Reading mutations in a minibinder for ribosomal protein L13

The target is protein L13 of the large (50S) ribosomal subunit, from the Patescibacteria group. Its binding site is mostly helical, with an adjoining loop, and mixes leucines and tyrosines with charged side chains.

Target sequence: MEKNKKTTSQKTIDASGRTLGRVASEVAYFLMGKNKASFERNVYTGNKVEVVNSSKLSITPKKLESLYHTRYSGIPGGLRILKGDETASKKGLKELIRLAVYKMLPSNKLRREMMKSLKIEN

Starting binder, a helical minibinder of 90 residues: QEFRDEAIAYLVFAMNVRFGDEIEELYEKYGISSKEIFNELERRLEENGIDYLEFYEAYLNDDDDIYFDLYDRIAEEMEEVIEDMKARNQ

All structures and outcomes here are computed predictions, untested by experiment. Each step mutates the parent sequence, meaning the best design so far, and is compared with it.

Problem: Can I order p.Val17Leu with p.Tyr59Phe without losing predicted binding?

Solution: No, binding likely drops. In binder helix 1, Val17 nestles against target Leu96 and Leu99, while Tyr59 in helix 3 rests on target Lys91 and Glu95. The variant has no reliable placement, so crowding by the larger leucine is only a guess. The parent stays.

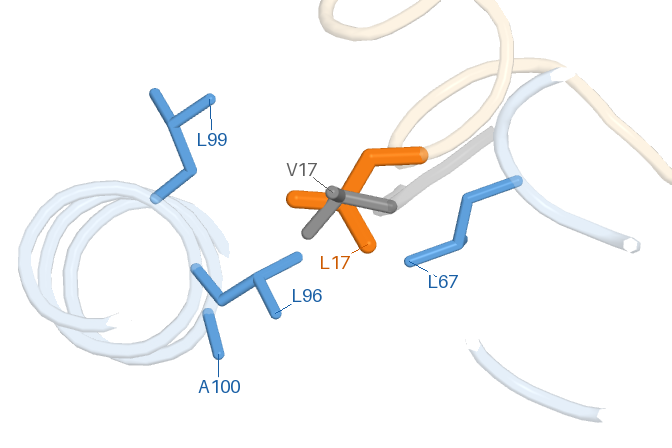
Binder p.Val17Leu near target Leu96 and Leu99, with the old side chain gray, the new one orange and target residues blue. Throughout, dashed lines are the polar contacts of just the one model drawn; the description keeps to bonds found in a majority of the models.

Problem: Tell me plainly whether p.Phe13Met with p.Asn16Phe helps or harms predicted binding.

Solution: It harms, and is dropped. In binder helix 1, Phe13 lies against target Leu67, Tyr68, Glu95 and Leu96, and Asn16 hydrogen-bonds to the backbone of target Ser66 and Leu67. Methionine lacks the ring and phenylalanine cannot make those bonds; either may explain the uncertain docking.

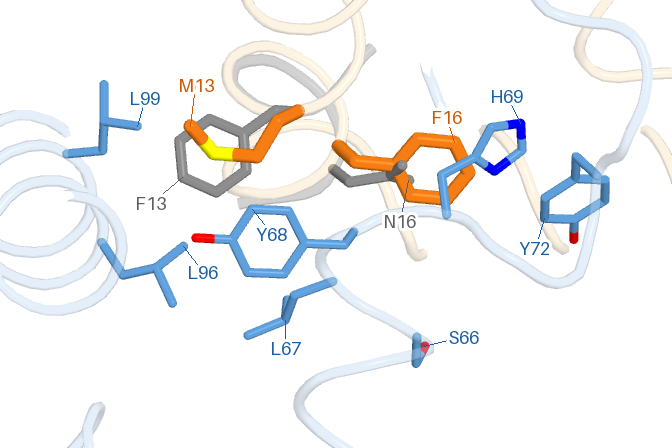
Binder p.Phe13Met and p.Asn16Phe near target Ser66, Leu67 and Tyr68.

Problem: Would I regret ordering p.Phe68Met with p.Asp72Ile, going by predicted binding?

Solution: Probably; it gets far worse. In binder helix 4, Phe68 contacts target Tyr102, Arg112 and Met115. Binder Asp72 hydrogen-bonds to Tyr102 and forms salt bridges with target Arg111 and Arg112, which isoleucine cannot do. No convincing complex emerges, and the parent stands.

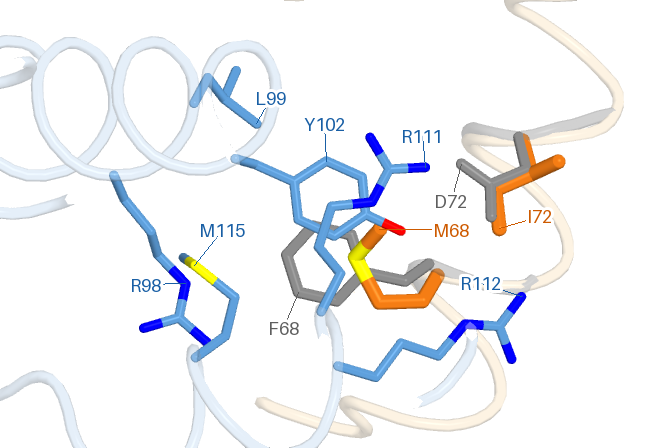
Binder p.Phe68Met and p.Asp72Ile, overlaid on the parent's pose, near target Tyr102, Arg111 and Arg112.

Problem: Is predicted binding gained or reduced with p.Val17Phe and p.Arg18Glu?

Solution: Reduced, so neither is kept. Binder Val17 makes a backbone hydrogen bond to target Lys103, and neighbouring Arg18 leans on that lysine. The variant's position is unresolved, but a ring may be too bulky for valine's place beside the target leucines.

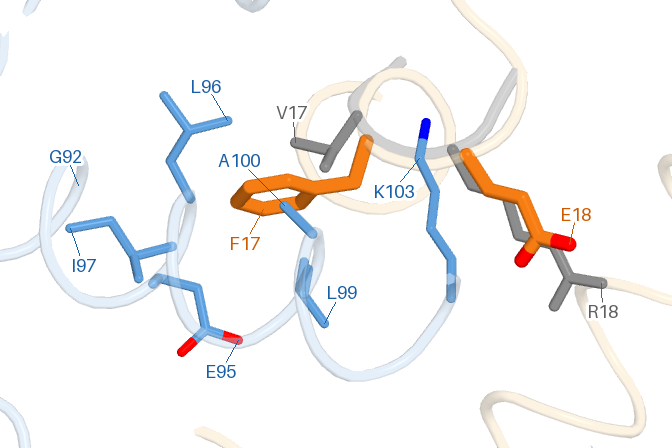
Binder p.Val17Phe and p.Arg18Glu, overlaid on the parent's pose, near target Leu96, Leu99 and Lys103.

Problem: Is the binder predicted to be worse than its parent after p.Tyr59Lys and p.Asp69Gln?

Solution: No, it should bind about the same. Binder Lys59 only grazes target Glu95, and position 69, in helix 4, brushes target Arg112 before and after. The binder's Val17 backbone bond also disappears, so both it and the Tyr59 ring seem dispensable here. The parent is retained.

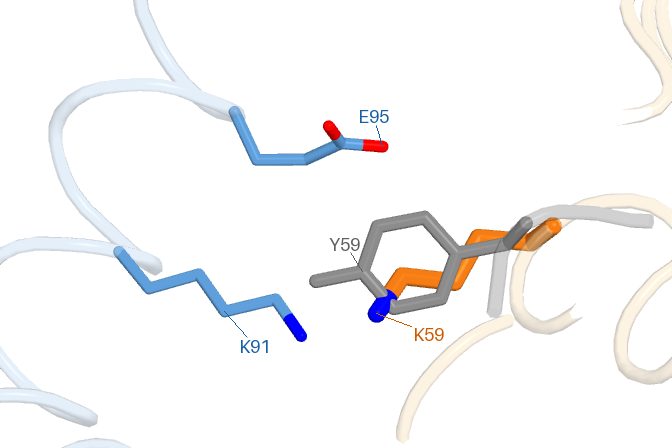
Binder p.Tyr59Lys beside target Lys91 and Glu95.

Problem: Can I order p.Asp64Glu with p.Asp72Lys and expect binding to hold?

Solution: No, it likely falls. Binder Asp64, in helix 4, pairs with target Arg98, and glutamate preserves that charge. Lysine at 72, however, would face the target's arginines with a like charge, a plausible reason why no firm pose appears. Both are discarded.

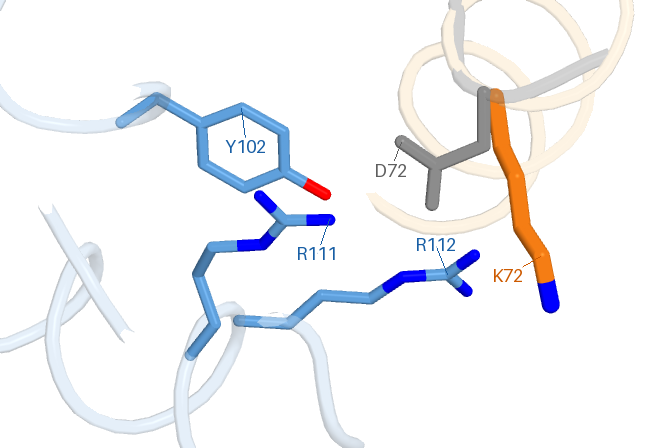
Binder p.Asp72Lys, overlaid on the parent's pose, near target Tyr102, Arg111 and Arg112.

Problem: Does p.Phe13Met with p.Asp69Asn help or harm predicted binding?

Solution: It harms, and the parent stays. Docking is again uncertain. Binder Asp69 has little contact to lose and its replacement is tolerated in step 5, so suspicion falls on exchanging the well-packed Phe13 ring for a flexible chain.

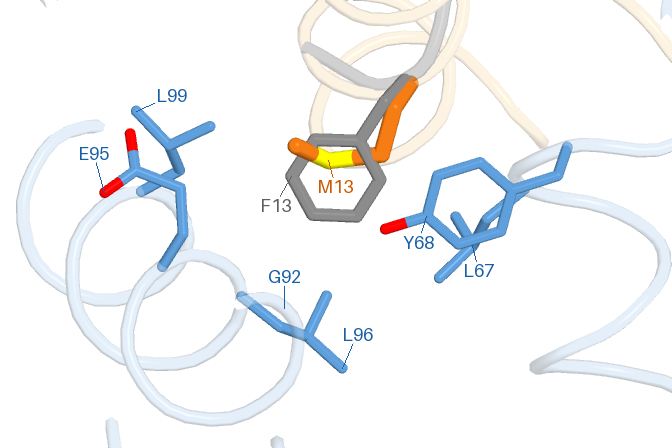
Binder p.Phe13Met, overlaid on the parent's pose, among target Leu67, Tyr68 and Leu96.

Problem: Are p.Phe68Met and p.Tyr71Leu an order I'd regret?

Solution: Probably; predicted binding worsens, so we leave them. Both binder rings project from helix 4 toward target Tyr102, with Tyr71 also covering target Leu99. The replacements have no dependable pose, which suggests that greasiness cannot substitute for broad aromatic faces.

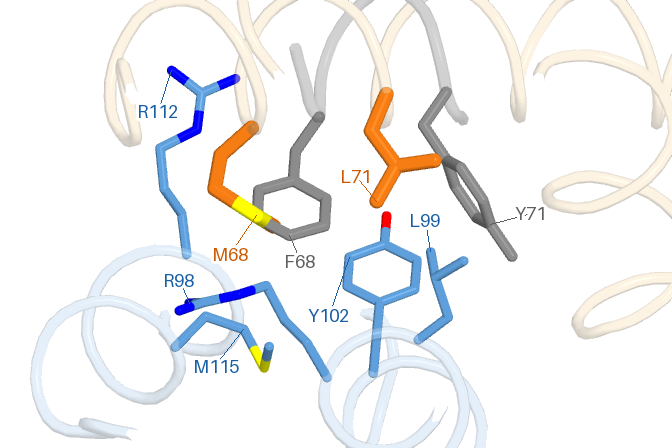
Binder p.Phe68Met and p.Tyr71Leu near target Leu99, Tyr102 and Met115.

Problem: Do p.Tyr10Gly and p.Val17Arg raise or reduce predicted binding?

Solution: They reduce it and are set aside. Binder Tyr10, in helix 1, hydrogen-bonds to target Glu95. Glycine removes that bond and may loosen the helix, while arginine brings a long, charged chain toward the target leucines. With placement unsettled, either could be responsible.

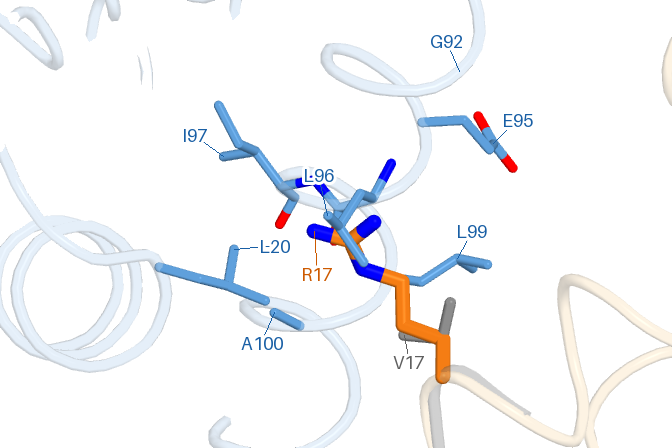
Binder p.Val17Arg, overlaid on the parent's pose, near target Leu96 and Leu99.

Problem: Is this a worse binder than the parent after p.Leu60Ile and p.Asp72Phe?

Solution: Yes, it is predicted to bind far worse, with no credible docking. Binder Leu60, in helix 3, scarcely reaches target Lys91, so the likelier cause is losing Asp72's salt bridges and hydrogen bond. The parent remains.

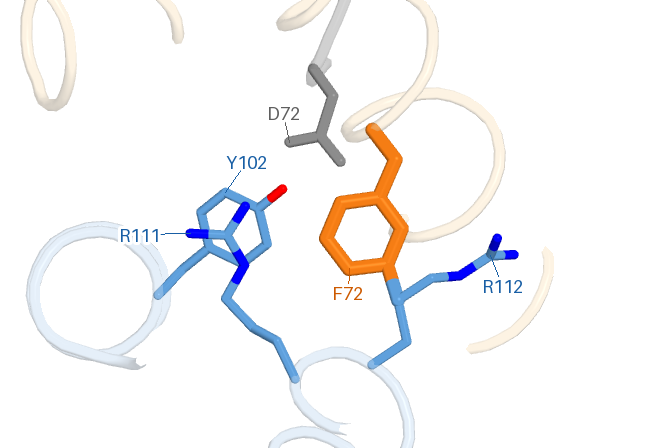
Binder p.Asp72Phe near target Tyr102, Arg111 and Arg112.

Problem: Can I order p.Phe13Tyr with p.Asp69Tyr without worrying about binding?

Solution: No, it is expected to drop, and we keep the parent. Tyrosine at binder position 13 adds a hydroxyl to a largely nonpolar contact, and at 69 it replaces a charge near target Arg112 with bulk. The pose is too doubtful to separate these effects.

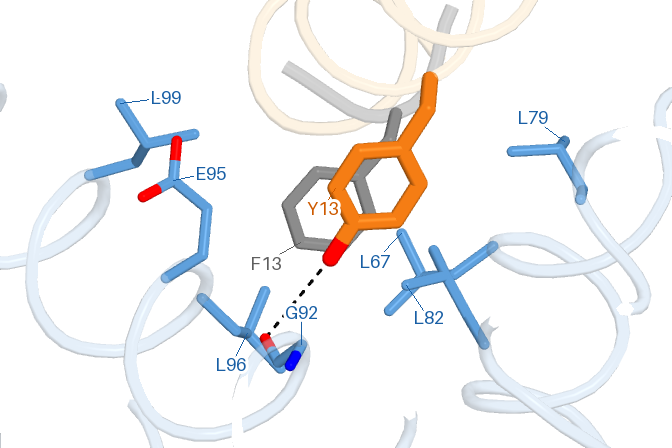
Binder p.Phe13Tyr near target Leu67, Leu96 and Leu99.

Problem: Tell me plainly whether p.Phe38Tyr with p.Phe68Trp helps or harms predicted binding.

Solution: It helps, giving a new parent. Binder Trp68 keeps phenylalanine's partners and extends to target Arg98 and Leu99, while Tyr38 in helix 2 newly skims target Tyr72. Binder Asp65 gains a salt bridge to target Lys116, though binder Tyr67 leaves Leu99. Wider coverage may contribute, but neither mutation is tested alone.

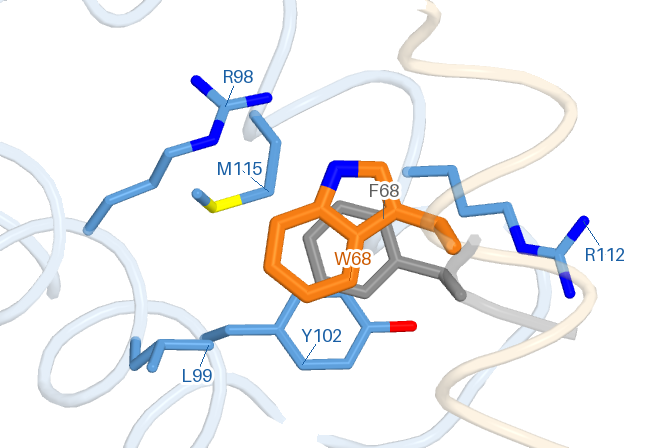
Binder p.Phe68Trp among target Arg98, Leu99, Tyr102, Arg112 and Met115.

Problem: Would I regret ordering p.Asp5Glu with p.Asp72Lys?

Solution: Probably; predicted binding is far worse, and both are rejected. Binder Asp5, early in helix 1, only just meets target Pro76, and glutamate keeps its charge. As in step 6, charge reversal opposite target Arg111 and Arg112 seems the better explanation for the unresolved complex.

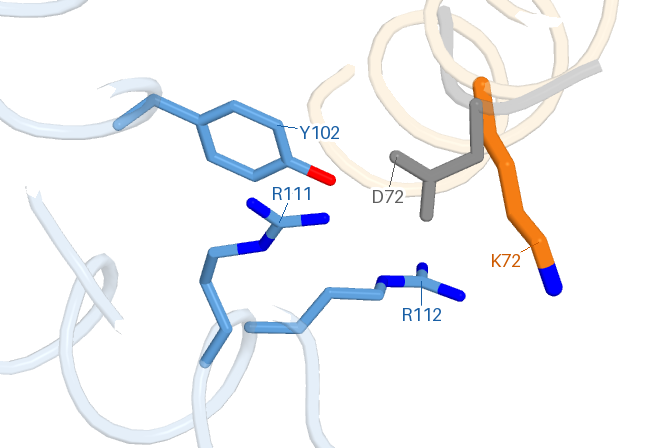
Binder p.Asp72Lys near target Tyr102, Arg111 and Arg112.

Problem: Is predicted binding gained or reduced with p.Val12Trp and p.Phe13Trp?

Solution: Greatly reduced, so the parent stays. In binder helix 1, Val12 grazes target Leu67, whereas Trp12 lies on target Tyr72 and Ile75. Binder Trp13 reaches target Leu79 and Leu82 but leaves Leu67. Binder Asn16 loses its bond to Leu67's backbone, and binder Lys35 leaves Tyr72. The added bulk may displace useful contacts.

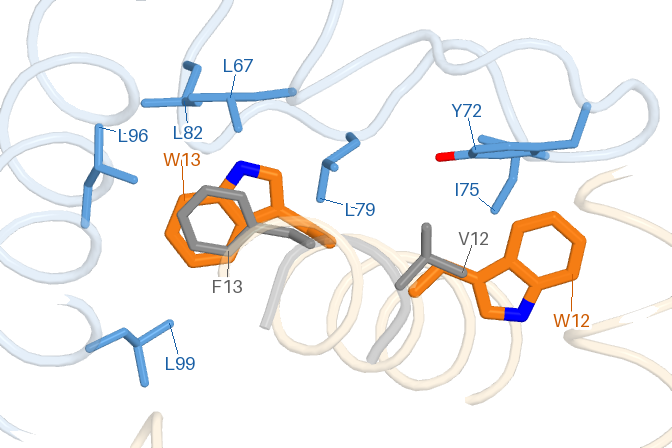
Binder p.Val12Trp and p.Phe13Trp near target Leu67, Tyr72, Ile75, Leu79 and Leu82.

Problem: Is the binder worse than its parent after p.Ser34Asp and p.Tyr71Gln?

Solution: Yes, far worse in the prediction, and neither carries forward. Binder Ser34, in helix 2, sits against target Tyr72, where a charge may be unwelcome. Glutamine removes the binder ring covering target Leu99 and Tyr102, echoing step 8. No trustworthy pose distinguishes these possibilities.

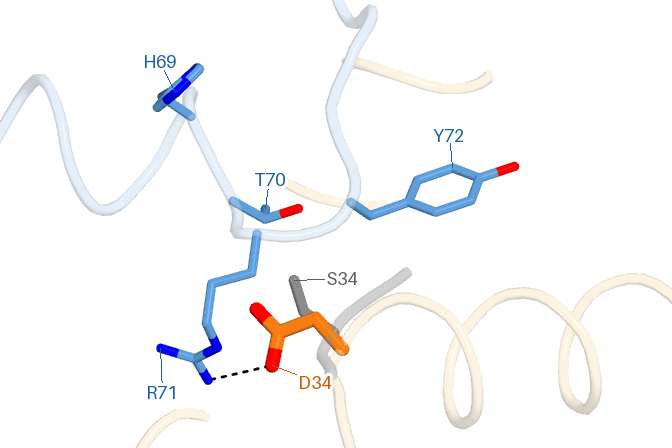
Binder p.Ser34Asp near target Thr70, Arg71 and Tyr72.

Problem: Can I order p.Glu2Arg with p.Val12Ile without losing predicted binding?

Solution: Yes, binding should improve, and this becomes the parent. Binder Ile12 brushes target Leu67 much as valine does. At the start of helix 1, Glu2 has no lasting contact, and Arg2 lands near the like-charged target Arg80. These contacts do not explain the gain.

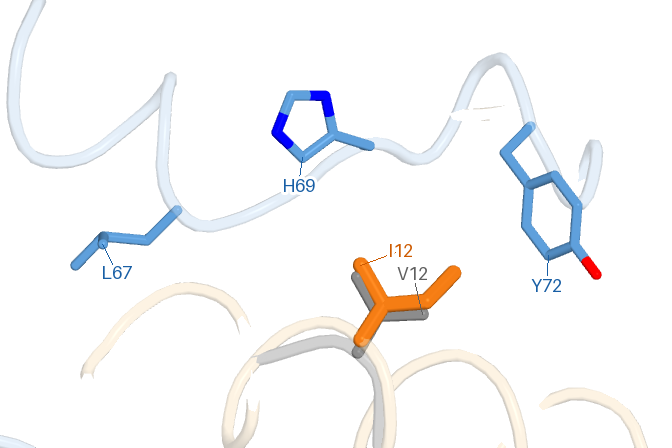
Binder p.Val12Ile near target Leu67, His69 and Tyr72.

Problem: Does p.Tyr10Phe with p.Glu42Leu help or harm predicted binding?

Solution: It helps, and both join the parent. Binder Phe10 gives up the hydrogen bond to target Glu95 but still lies against it and adds target Ile81. In helix 2, Leu42 meets target Tyr72, where glutamate has no steady partner. More nonpolar packing may be the benefit.

The interface also shifts. Binder Asp62 and the Tyr59 backbone bond to target Lys91, and the backbone bond to target Lys103 passes from binder Arg18 to Val17. Binder Ile8 leaves target Ile75, and the Asp65 salt bridge goes.

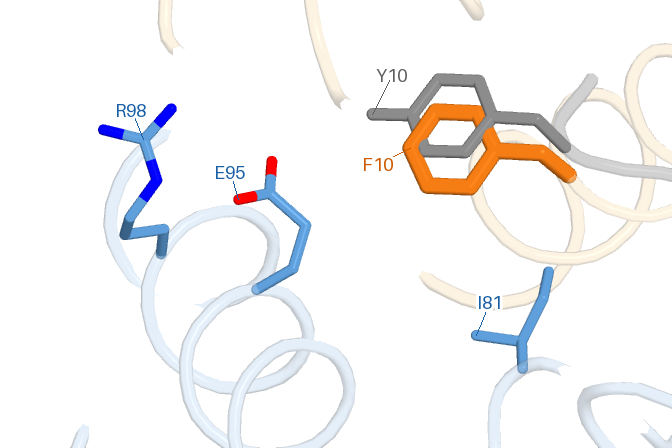
Binder p.Tyr10Phe near target Ile81, Glu95 and Arg98.

Problem: Is p.Arg18Glu with p.Met85Leu something I'd regret ordering?

Solution: Probably; predicted binding falls sharply, with no settled pose, so the parent holds. Binder Met85, late in helix 4, has no stable target contact. Glutamate might seem a natural partner for target Lys103, yet both variants carrying it decline. Arg18's long chain may matter for packing, although Met85 could support the fold.

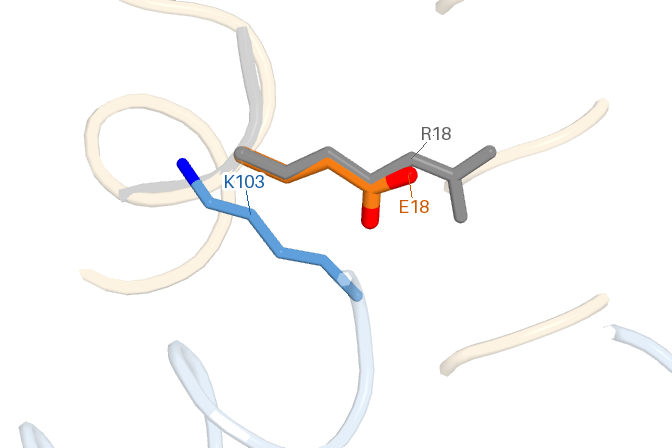
Binder p.Arg18Glu, overlaid on the parent's pose, beside target Lys103.

Problem: Is predicted binding gained or reduced with p.Lys35Glu and p.Trp68Phe?

Solution: Neither; it is about unchanged, and the parent is kept. In binder helix 2, Glu35 retains lysine's contact with target Tyr72 and hydrogen-bonds to target Ser73. Binder Phe68 gains a backbone bond to target Arg112. Binder positions 68 and 13 release target Leu99, but binder Tyr67 returns to it, as binder Ile8 does to target Ile75. These trades may cancel, cautioning against crediting tryptophan alone for step 12.

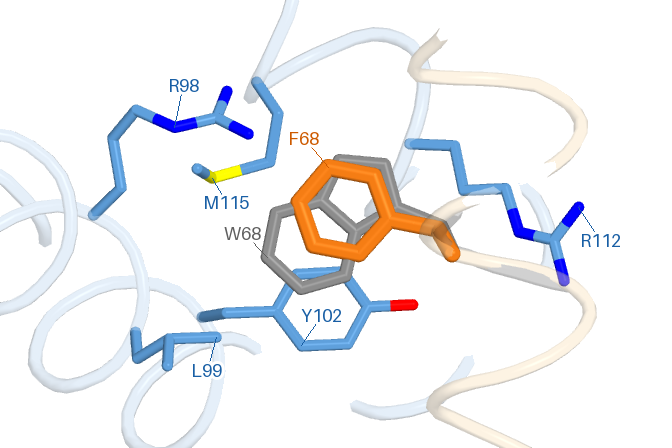
Binder p.Trp68Phe among target Arg98, Leu99, Tyr102, Arg112 and Met115.

The best design comes from step 17 and carries p.Glu2Arg, p.Tyr10Phe, p.Val12Ile, p.Phe38Tyr, p.Glu42Leu and p.Phe68Trp. It is predicted to bind far better than the start, with a confidently modelled interface.

Final binder: QRFRDEAIAFLIFAMNVRFGDEIEELYEKYGISSKEIYNELLRRLEENGIDYLEFYEAYLNDDDDIYWDLYDRIAEEMEEVIEDMKARNQ

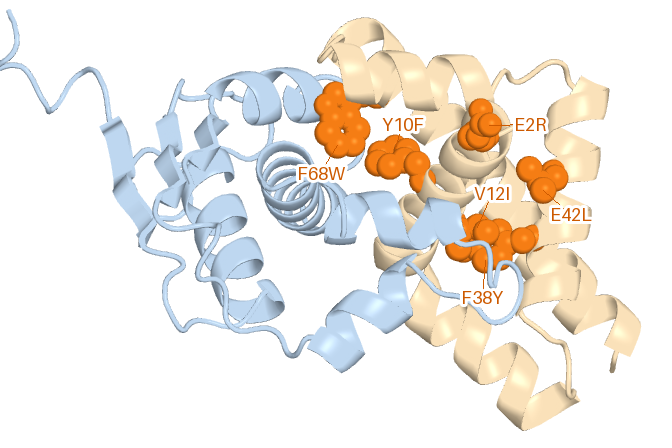
The final complex, with the target pale blue, the binder pale orange and side chains differing from the start as orange spheres.

What does this target want? The predictions favor closely fitted nonpolar groups over target Leu96, Leu99 and Tyr102: binder Phe13, a compact Val17, Tyr71, and tryptophan or phenylalanine at 68. They favor Asp72 facing target Arg111 and Arg112, with binder Asp64 meeting target Arg98 and Asp62 meeting Lys91. Binder Asn16 bonds to the target backbone, Tyr67 bonds to target Glu95, and Arg18 rests on target Lys103. At the edges, binder Phe10 against target Ile81 and Leu42 against target Tyr72 are favored together.

Because the mutations come in pairs, individual preferences remain inferences. The predictions argue against positive or nonpolar residues at binder position 72, larger side chains at 17, glutamate at 18, paired tryptophans at 12 and 13, and giving up the rings at 13, 68 or 71.